Researcher: How does a nanobody grip a helical surface where greasy side chains lie among charged ones? That is the problem at this site on the ribonuclease P protein component from Bacillota.

The target sequence is MEKSKKVQTLKENHLFSRLYSRGKSVSSKTVAVYSMKNYAADGTRVGITVSKSRGNAVVRNRTKRKLREAYRALHPFVKENFLIVIVARQACVSASVADITEDLYNLLQKAALLKNRT

The starting nanobody is QVQLQESGGGLVQAGGSLRLSCAAAGRTSSILDMGWFRQAPGKEREFVGTMLLKFGLTYYADSVKGRFIISRDNAKNTVYLQMNSLKPEDTAVYYCAASLNYDLDTGDADYWGQGTQVTVSS

Modeller: The binder has to cover the target's L74, P76, F77 and Y105 while accommodating R72 and E102. It starts with CDR2 over the hydrophobic patch and CDR3 beside R72. All structures and binding effects here are computed, and none is measured. Numbering runs sequentially along each chain, with no antibody scheme.

Researcher: Give me a call on L57H in CDR2: keep, cut, or indifferent?

Modeller: Cut; predicted binding is far worse. The binder's L57 rests against the target's F77 and Y105. Histidine still reaches both, hydrogen-bonds to Y105 and touches target R117, while binder D62 ends up near the like-charged target E2. I infer that a polar ring suits this aromatic patch less well than leucine does.

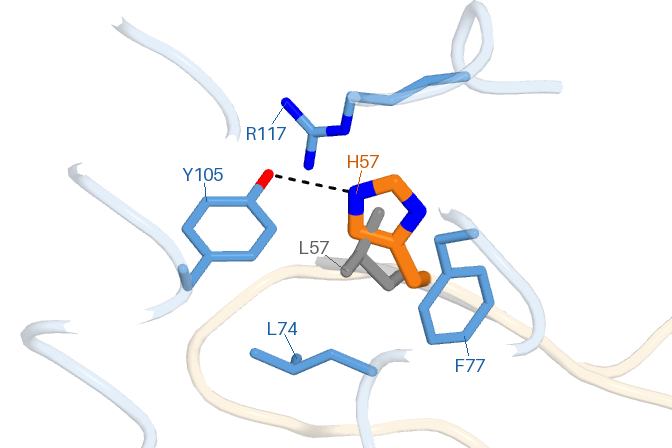
L57H beside target L74, F77, Y105 and R117, with the old side chain gray, the new one orange and target residues blue. The close-ups each come from a single predicted structure, whose polar contacts are dashed; a bond that most other predictions lack is treated as absent in the text.

Researcher: I claim that K54A, also in CDR2, binds better than the incumbent. Agree or disagree?

Modeller: Disagree; it is predicted to bind worse. The binder's K54 lies along target E102 and forms a salt bridge with it. Alanine has neither the reach nor the charge, and keeps no lasting contact.

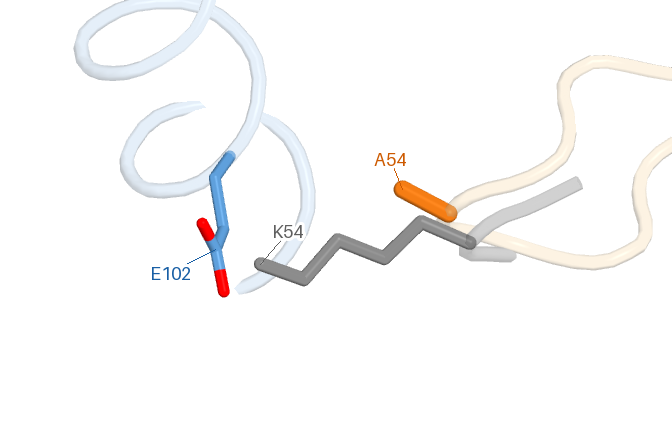
K54A with target E102.

Researcher: Does K54Y leave affinity intact?

Modeller: No, predicted affinity drops. Tyrosine touches target E102 and hydrogen-bonds to it, and binder D105 picks up target K5, but the salt bridge is gone. Since both neutral replacements lose, the positive charge probably matters.

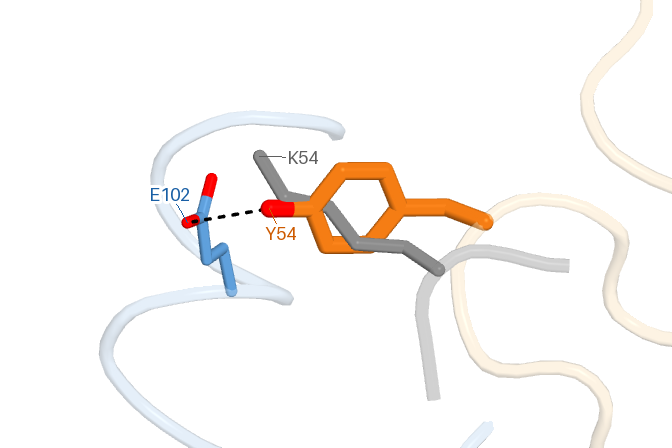
K54Y with target E102.

Researcher: Is binding gained or reduced with G56N and L57I together in CDR2?

Modeller: Reduced, and greatly, in the prediction. The binder's G56 has no stable contact, whereas L57 covers target F77 and Y105. The mutant cannot be placed reliably, so there are no new contacts to interpret. Losing glycine's flexibility or moving the branch point at 57 could each be responsible.

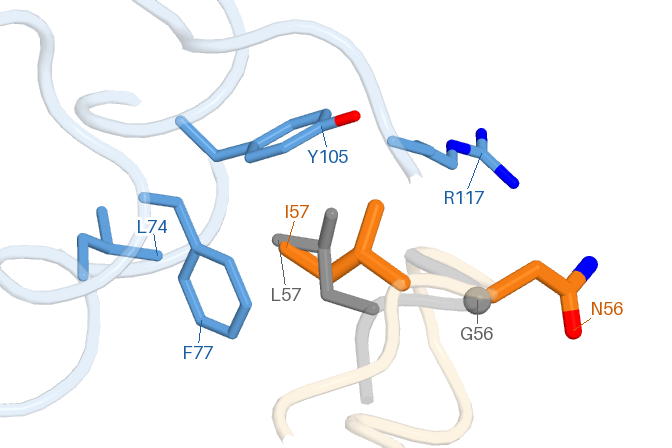
G56N and L57I with target L74, F77, Y105 and R117.

Researcher: Say we engineer F55Y into CDR2. Gain, loss, or no real change?

Modeller: A large predicted loss. The binder's F55 nestles among target L74, T101, E102 and Y105, and with tyrosine there is no trustworthy binding geometry. The only addition is a hydroxyl, which I suspect lacks either room or a partner there.

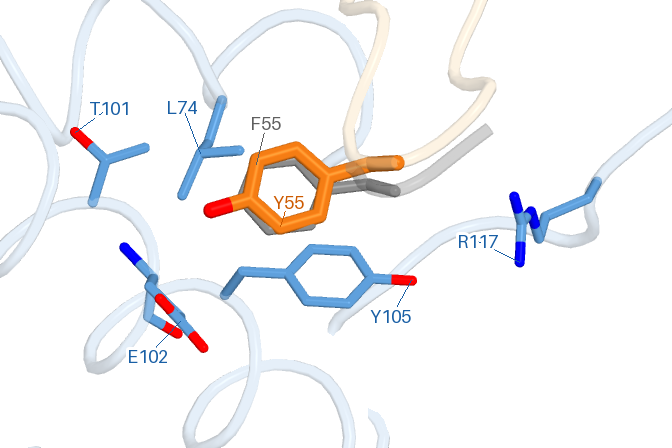
F55Y with target L74, T101, E102, Y105 and R117.

Researcher: Is complex formation favoured or disfavoured by L52Y in CDR2?

Modeller: Favoured, by the prediction, so this mutant becomes the incumbent. Leucine contacts only target F77. Tyrosine keeps that contact, extends to target A73 and hydrogen-bonds to its backbone. A ring that covers hydrophobic surface and also satisfies a backbone group seems to outweigh binder F55 slipping away from target L74 and T101.

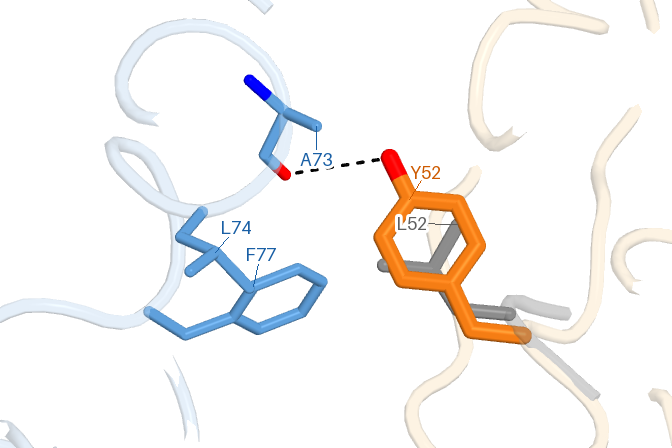
L52Y with target A73, L74 and F77.

Researcher: What is your call on Y52I with G56Q: keep, cut, or indifferent?

Modeller: Cut; modelled binding worsens sharply. Isoleucine touches target A73 but gives up F77 and the backbone hydrogen bond. Glutamine loses glycine's faint contact with target R117, and binder D62 approaches target E2. The damage at 52 is easier to see, but the pair does not separate the two mutations.

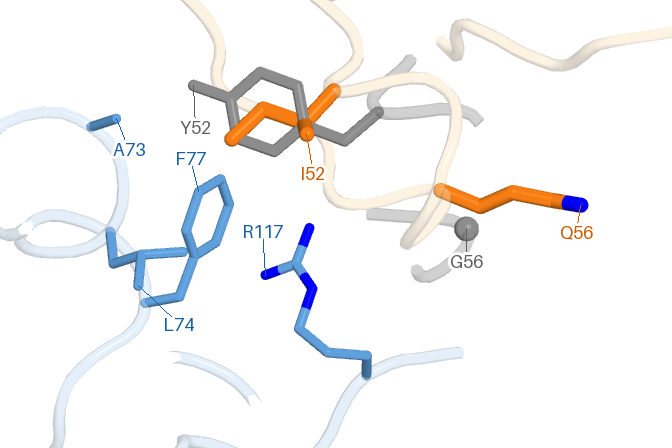
Y52I and G56Q with target A73, L74, F77 and R117.

Researcher: My claim is that T58A in CDR2 beats the incumbent. Do you agree?

Modeller: I disagree; it is predicted to be about equal, and the incumbent stays. Threonine and alanine both just graze target F77. Nearby, binder F55 regains target L74 and T101 but loses a backbone hydrogen bond to R117, and binder Y59 leaves target P76. These shifts may cancel out.

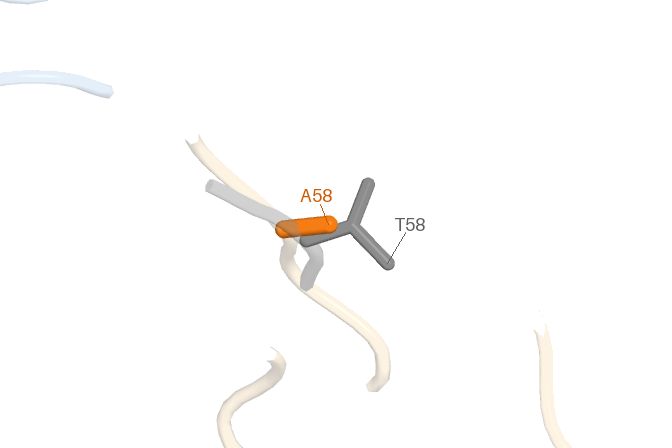
T58A, with no target residue close enough to be drawn.

Researcher: Does affinity stay intact with D103F in CDR3?

Modeller: No, computed affinity falls steeply. Aspartate only brushes target R72, while phenylalanine spreads over E69, R72 and A73. However, R72 loses its salt bridge with binder D105 and its hydrogen bond with the backbone of binder Y102, which bonds to target K5 instead. The added bulk appears to disrupt polar pairings worth more than the surface it covers.

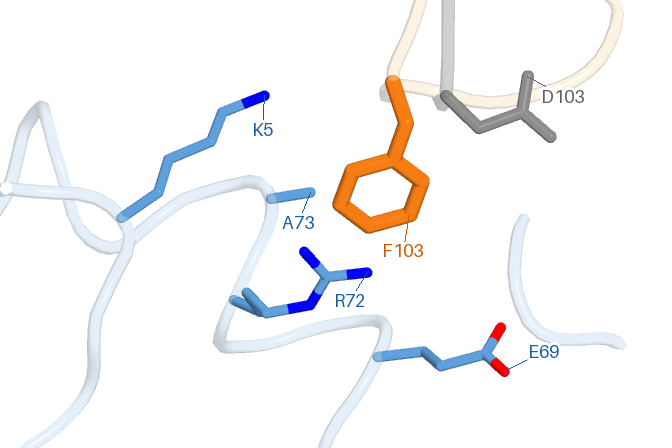
D103F with target K5, E69, R72 and A73.

Researcher: With D108K in CDR3, is binding gained or reduced?

Modeller: Gained, in the model, and the mutation carries forward. Neither side chain holds a contact with the target, and the one addition is binder F55 meeting target T101 again. The contacts do not really explain this gain. Reversing the charge might alter the loop's preferred shape, but that is conjecture.

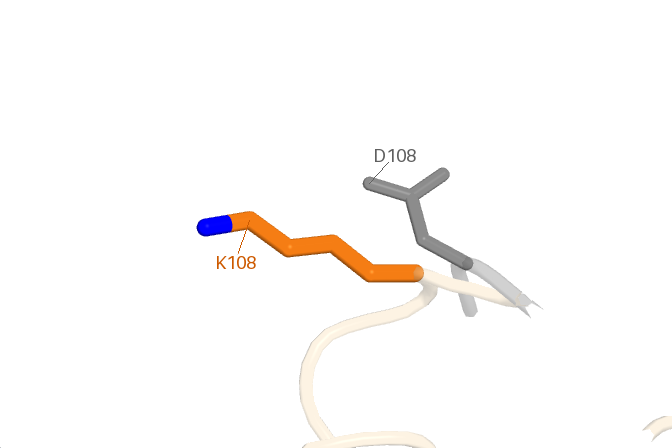
D108K, with no target residue near enough to be shown.

Researcher: Suppose we put in Y52I and L57V. Gain, loss, or no real change?

Modeller: Loss, and a large one is predicted. In the incumbent, Y52 holds target A73 and F77, and L57 covers F77 and Y105. With both shortened and branched near the backbone, no dependable arrangement emerges. Stripping F77 from two sides is a plausible cause, though I cannot divide the blame.

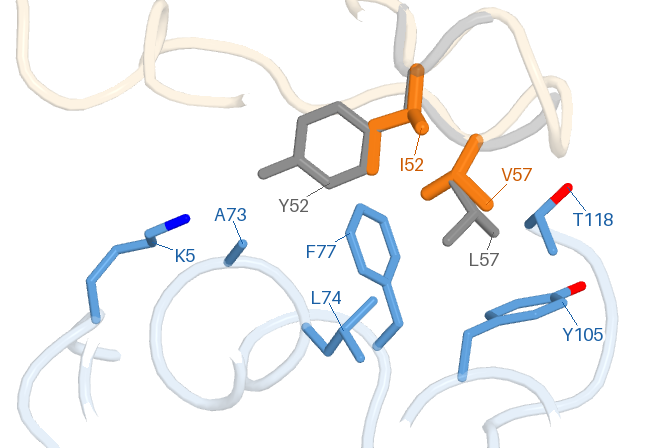
Y52I and L57V laid onto the earlier design's pose, with target K5, A73, L74, F77, Y105 and T118.

Researcher: Does D33E in CDR1, combined with T58A, favour or disfavour the complex?

Modeller: It is predicted to disfavour it. Position 33 stays off the target with either acid, and 58 still skims target F77. Binder Y102 gains target A73 and binder D105 gains target K5, which hardly explains a loss. T58A alone is neutral in an earlier background, so suspicion falls on D33E.

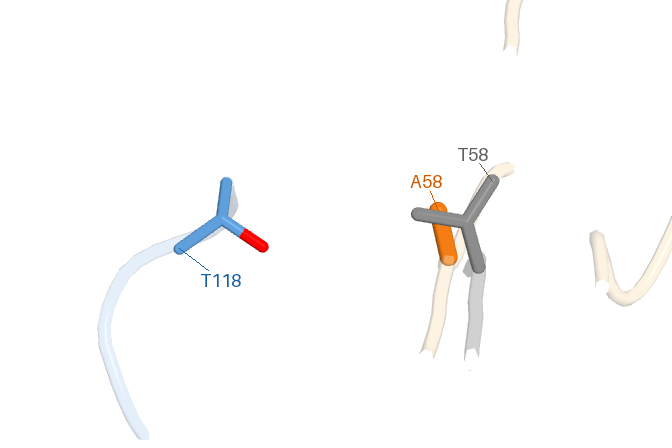
T58A, from the mutant that also carries D33E, with target T118.

Researcher: Keep, cut, or indifferent on T58A with Y59H in CDR2?

Modeller: Keep; predicted binding improves, and both mutations enter the incumbent. The binder's Y59 touches target P76, whereas histidine touches both P76 and F77. Position 58 remains marginal. Binder D62, in the framework, gains a salt bridge to target K5, binder F55 recovers target L74, and binder Y102 reaches target A98. The smaller ring may let the binder settle closer. The neutral result for T58A points toward Y59H, although Y59H is not seen alone.

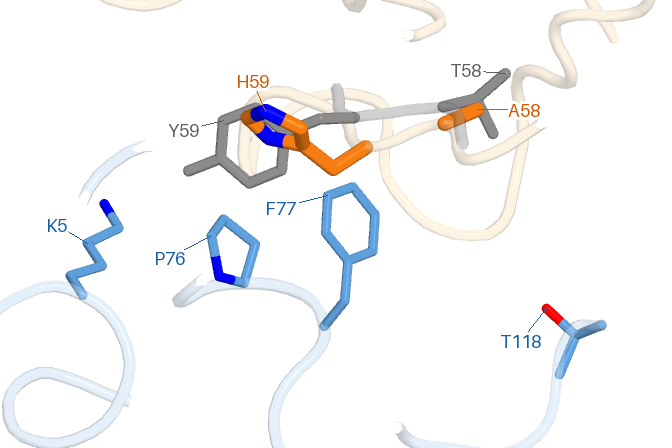
T58A and Y59H with target K5, P76, F77 and T118.

Researcher: I claim that Y52A with N101G in CDR3 is a better binder than the incumbent. Agree?

Modeller: Disagree; it is expected to bind far worse. Alanine removes the ring and hydroxyl that engage target A73 and F77, while glycine replaces an asparagine only lightly touching target A98. The mutant's placement is too uncertain to read. A cavity at 52 or a floppier CDR3 could each contribute.

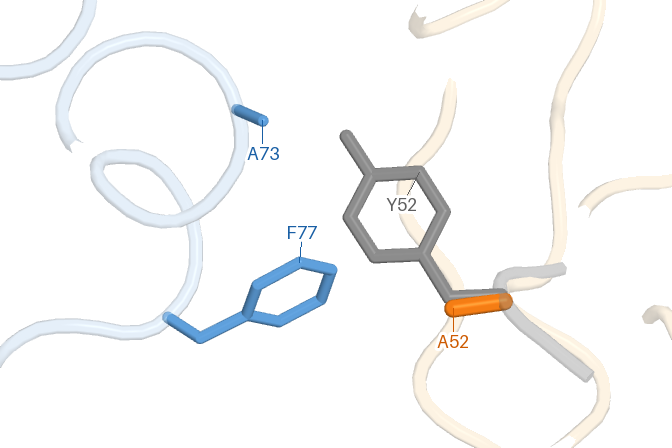
Y52A, from the mutant that also carries N101G, laid onto the earlier design's pose with target A73 and F77.

Researcher: Does Y52V by itself leave affinity intact?

Modeller: No, predicted affinity drops a long way. Valine retains target F77 but loses A73 and its backbone hydrogen bond. Binder F55 also leaves target T101, and binder D62 comes near target E2. This isolates position 52 and suggests that hydrophobicity is insufficient without tyrosine's reach and hydroxyl.

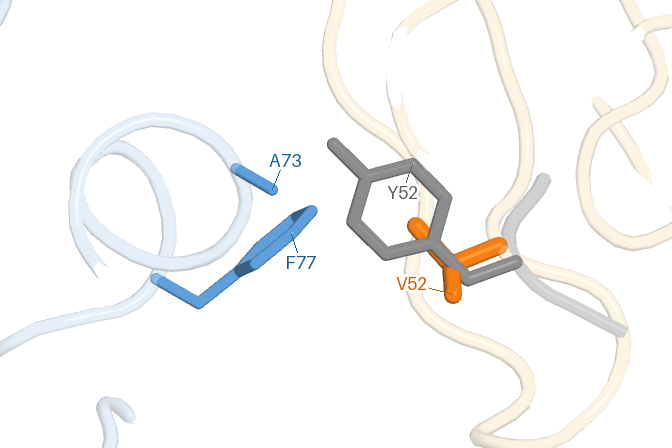
Y52V with target A73 and F77.

Researcher: Is binding gained or reduced by A58Q with H59W?

Modeller: Reduced, according to the prediction. Glutamine, like alanine, hardly meets target F77. Tryptophan keeps F77 but trades target P76 for K5. The salt bridge from binder D62 to K5 disappears, as does the contact of binder T106 with target R72. The big ring may crowd K5, though A58Q could share responsibility.

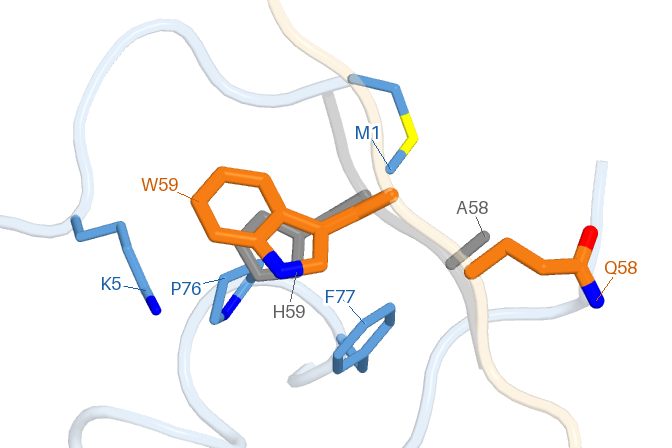
A58Q and H59W with target M1, K5, P76 and F77.

Researcher: Say we introduce L57D. Gain, loss, or no real change?

Modeller: A heavy loss is predicted. Leucine here lies against target F77, Y105 and R117. Aspartate still touches the two rings, hydrogen-bonds to Y105 and forms a salt bridge with R117. Yet the binder shifts, and its Y102 loses target A98 and E102, including a hydrogen bond to the latter. As with histidine, new polar bonds apparently cannot repay the loss of a fitted hydrophobic side chain.

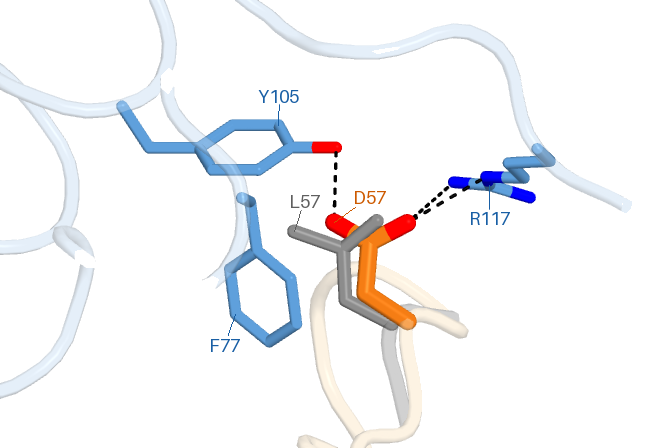
L57D with target F77, Y105 and R117.

Researcher: Is complex formation favoured or disfavoured by G56M?

Modeller: Neither; it is essentially unaffected in the model, so glycine stays. Both residues make only glancing contact with target R117. Position 56 can evidently accept a side chain, which makes loss of glycine a less likely explanation for the mutants containing G56N or G56Q.

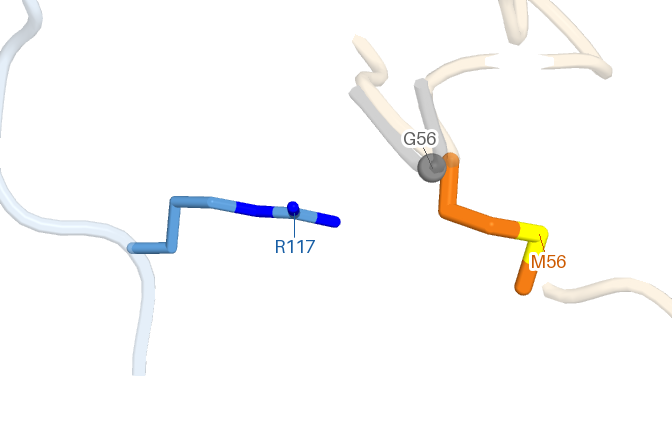
G56M with target R117.

Researcher: Which design comes out best overall?

Modeller: The one carrying L52Y, T58A, Y59H and D108K. It is predicted to bind far better than the start, with a confidently modelled interface.

Its sequence is QVQLQESGGGLVQAGGSLRLSCAAAGRTSSILDMGWFRQAPGKEREFVGTMYLKFGLAHYADSVKGRFIISRDNAKNTVYLQMNSLKPEDTAVYYCAASLNYDLDTGKADYWGQGTQVTVSS

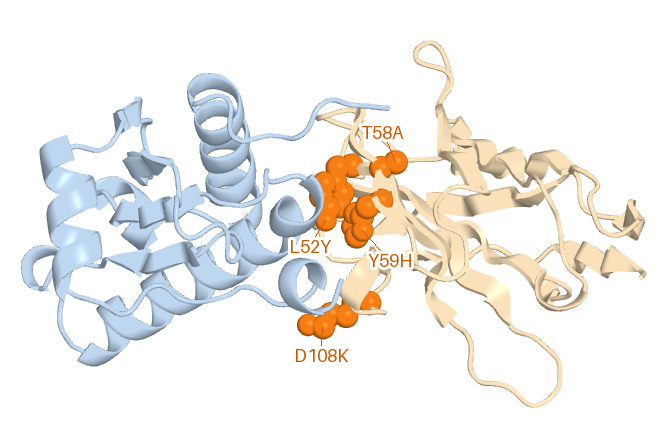
The whole final complex, with the target pale blue, the binder pale orange and side chains that differ from the start as orange spheres.

Researcher: So what does this target want from a binder?

Modeller: The predictions favour a closely fitted CDR2 on the hydrophobic patch. That means tyrosine at 52 to cover target F77 and bond to the A73 backbone, phenylalanine at 55 among L74, T101 and Y105, and leucine at 57 across F77 and Y105. Histidine at 59, alongside alanine at 58, suits the target's P76 and F77.

Around that core they favour paired charges: binder K54 with target E102, binder D105 with target R72, and binder D62 with target K5. The binder's Y102 links target R72 to A98, T101 and E102. Lysine at 108 is preferred for reasons the contacts leave unclear, while 56 and 58 show some tolerance.

They disfavour small side chains at 52, neutral ones at 54, a hydroxyl at 55, polar ones at 57, and bulk at 103 or probably 59. On this surface, an extra contact is no predicted advantage if making it disturbs the hydrophobic core or an existing salt bridge.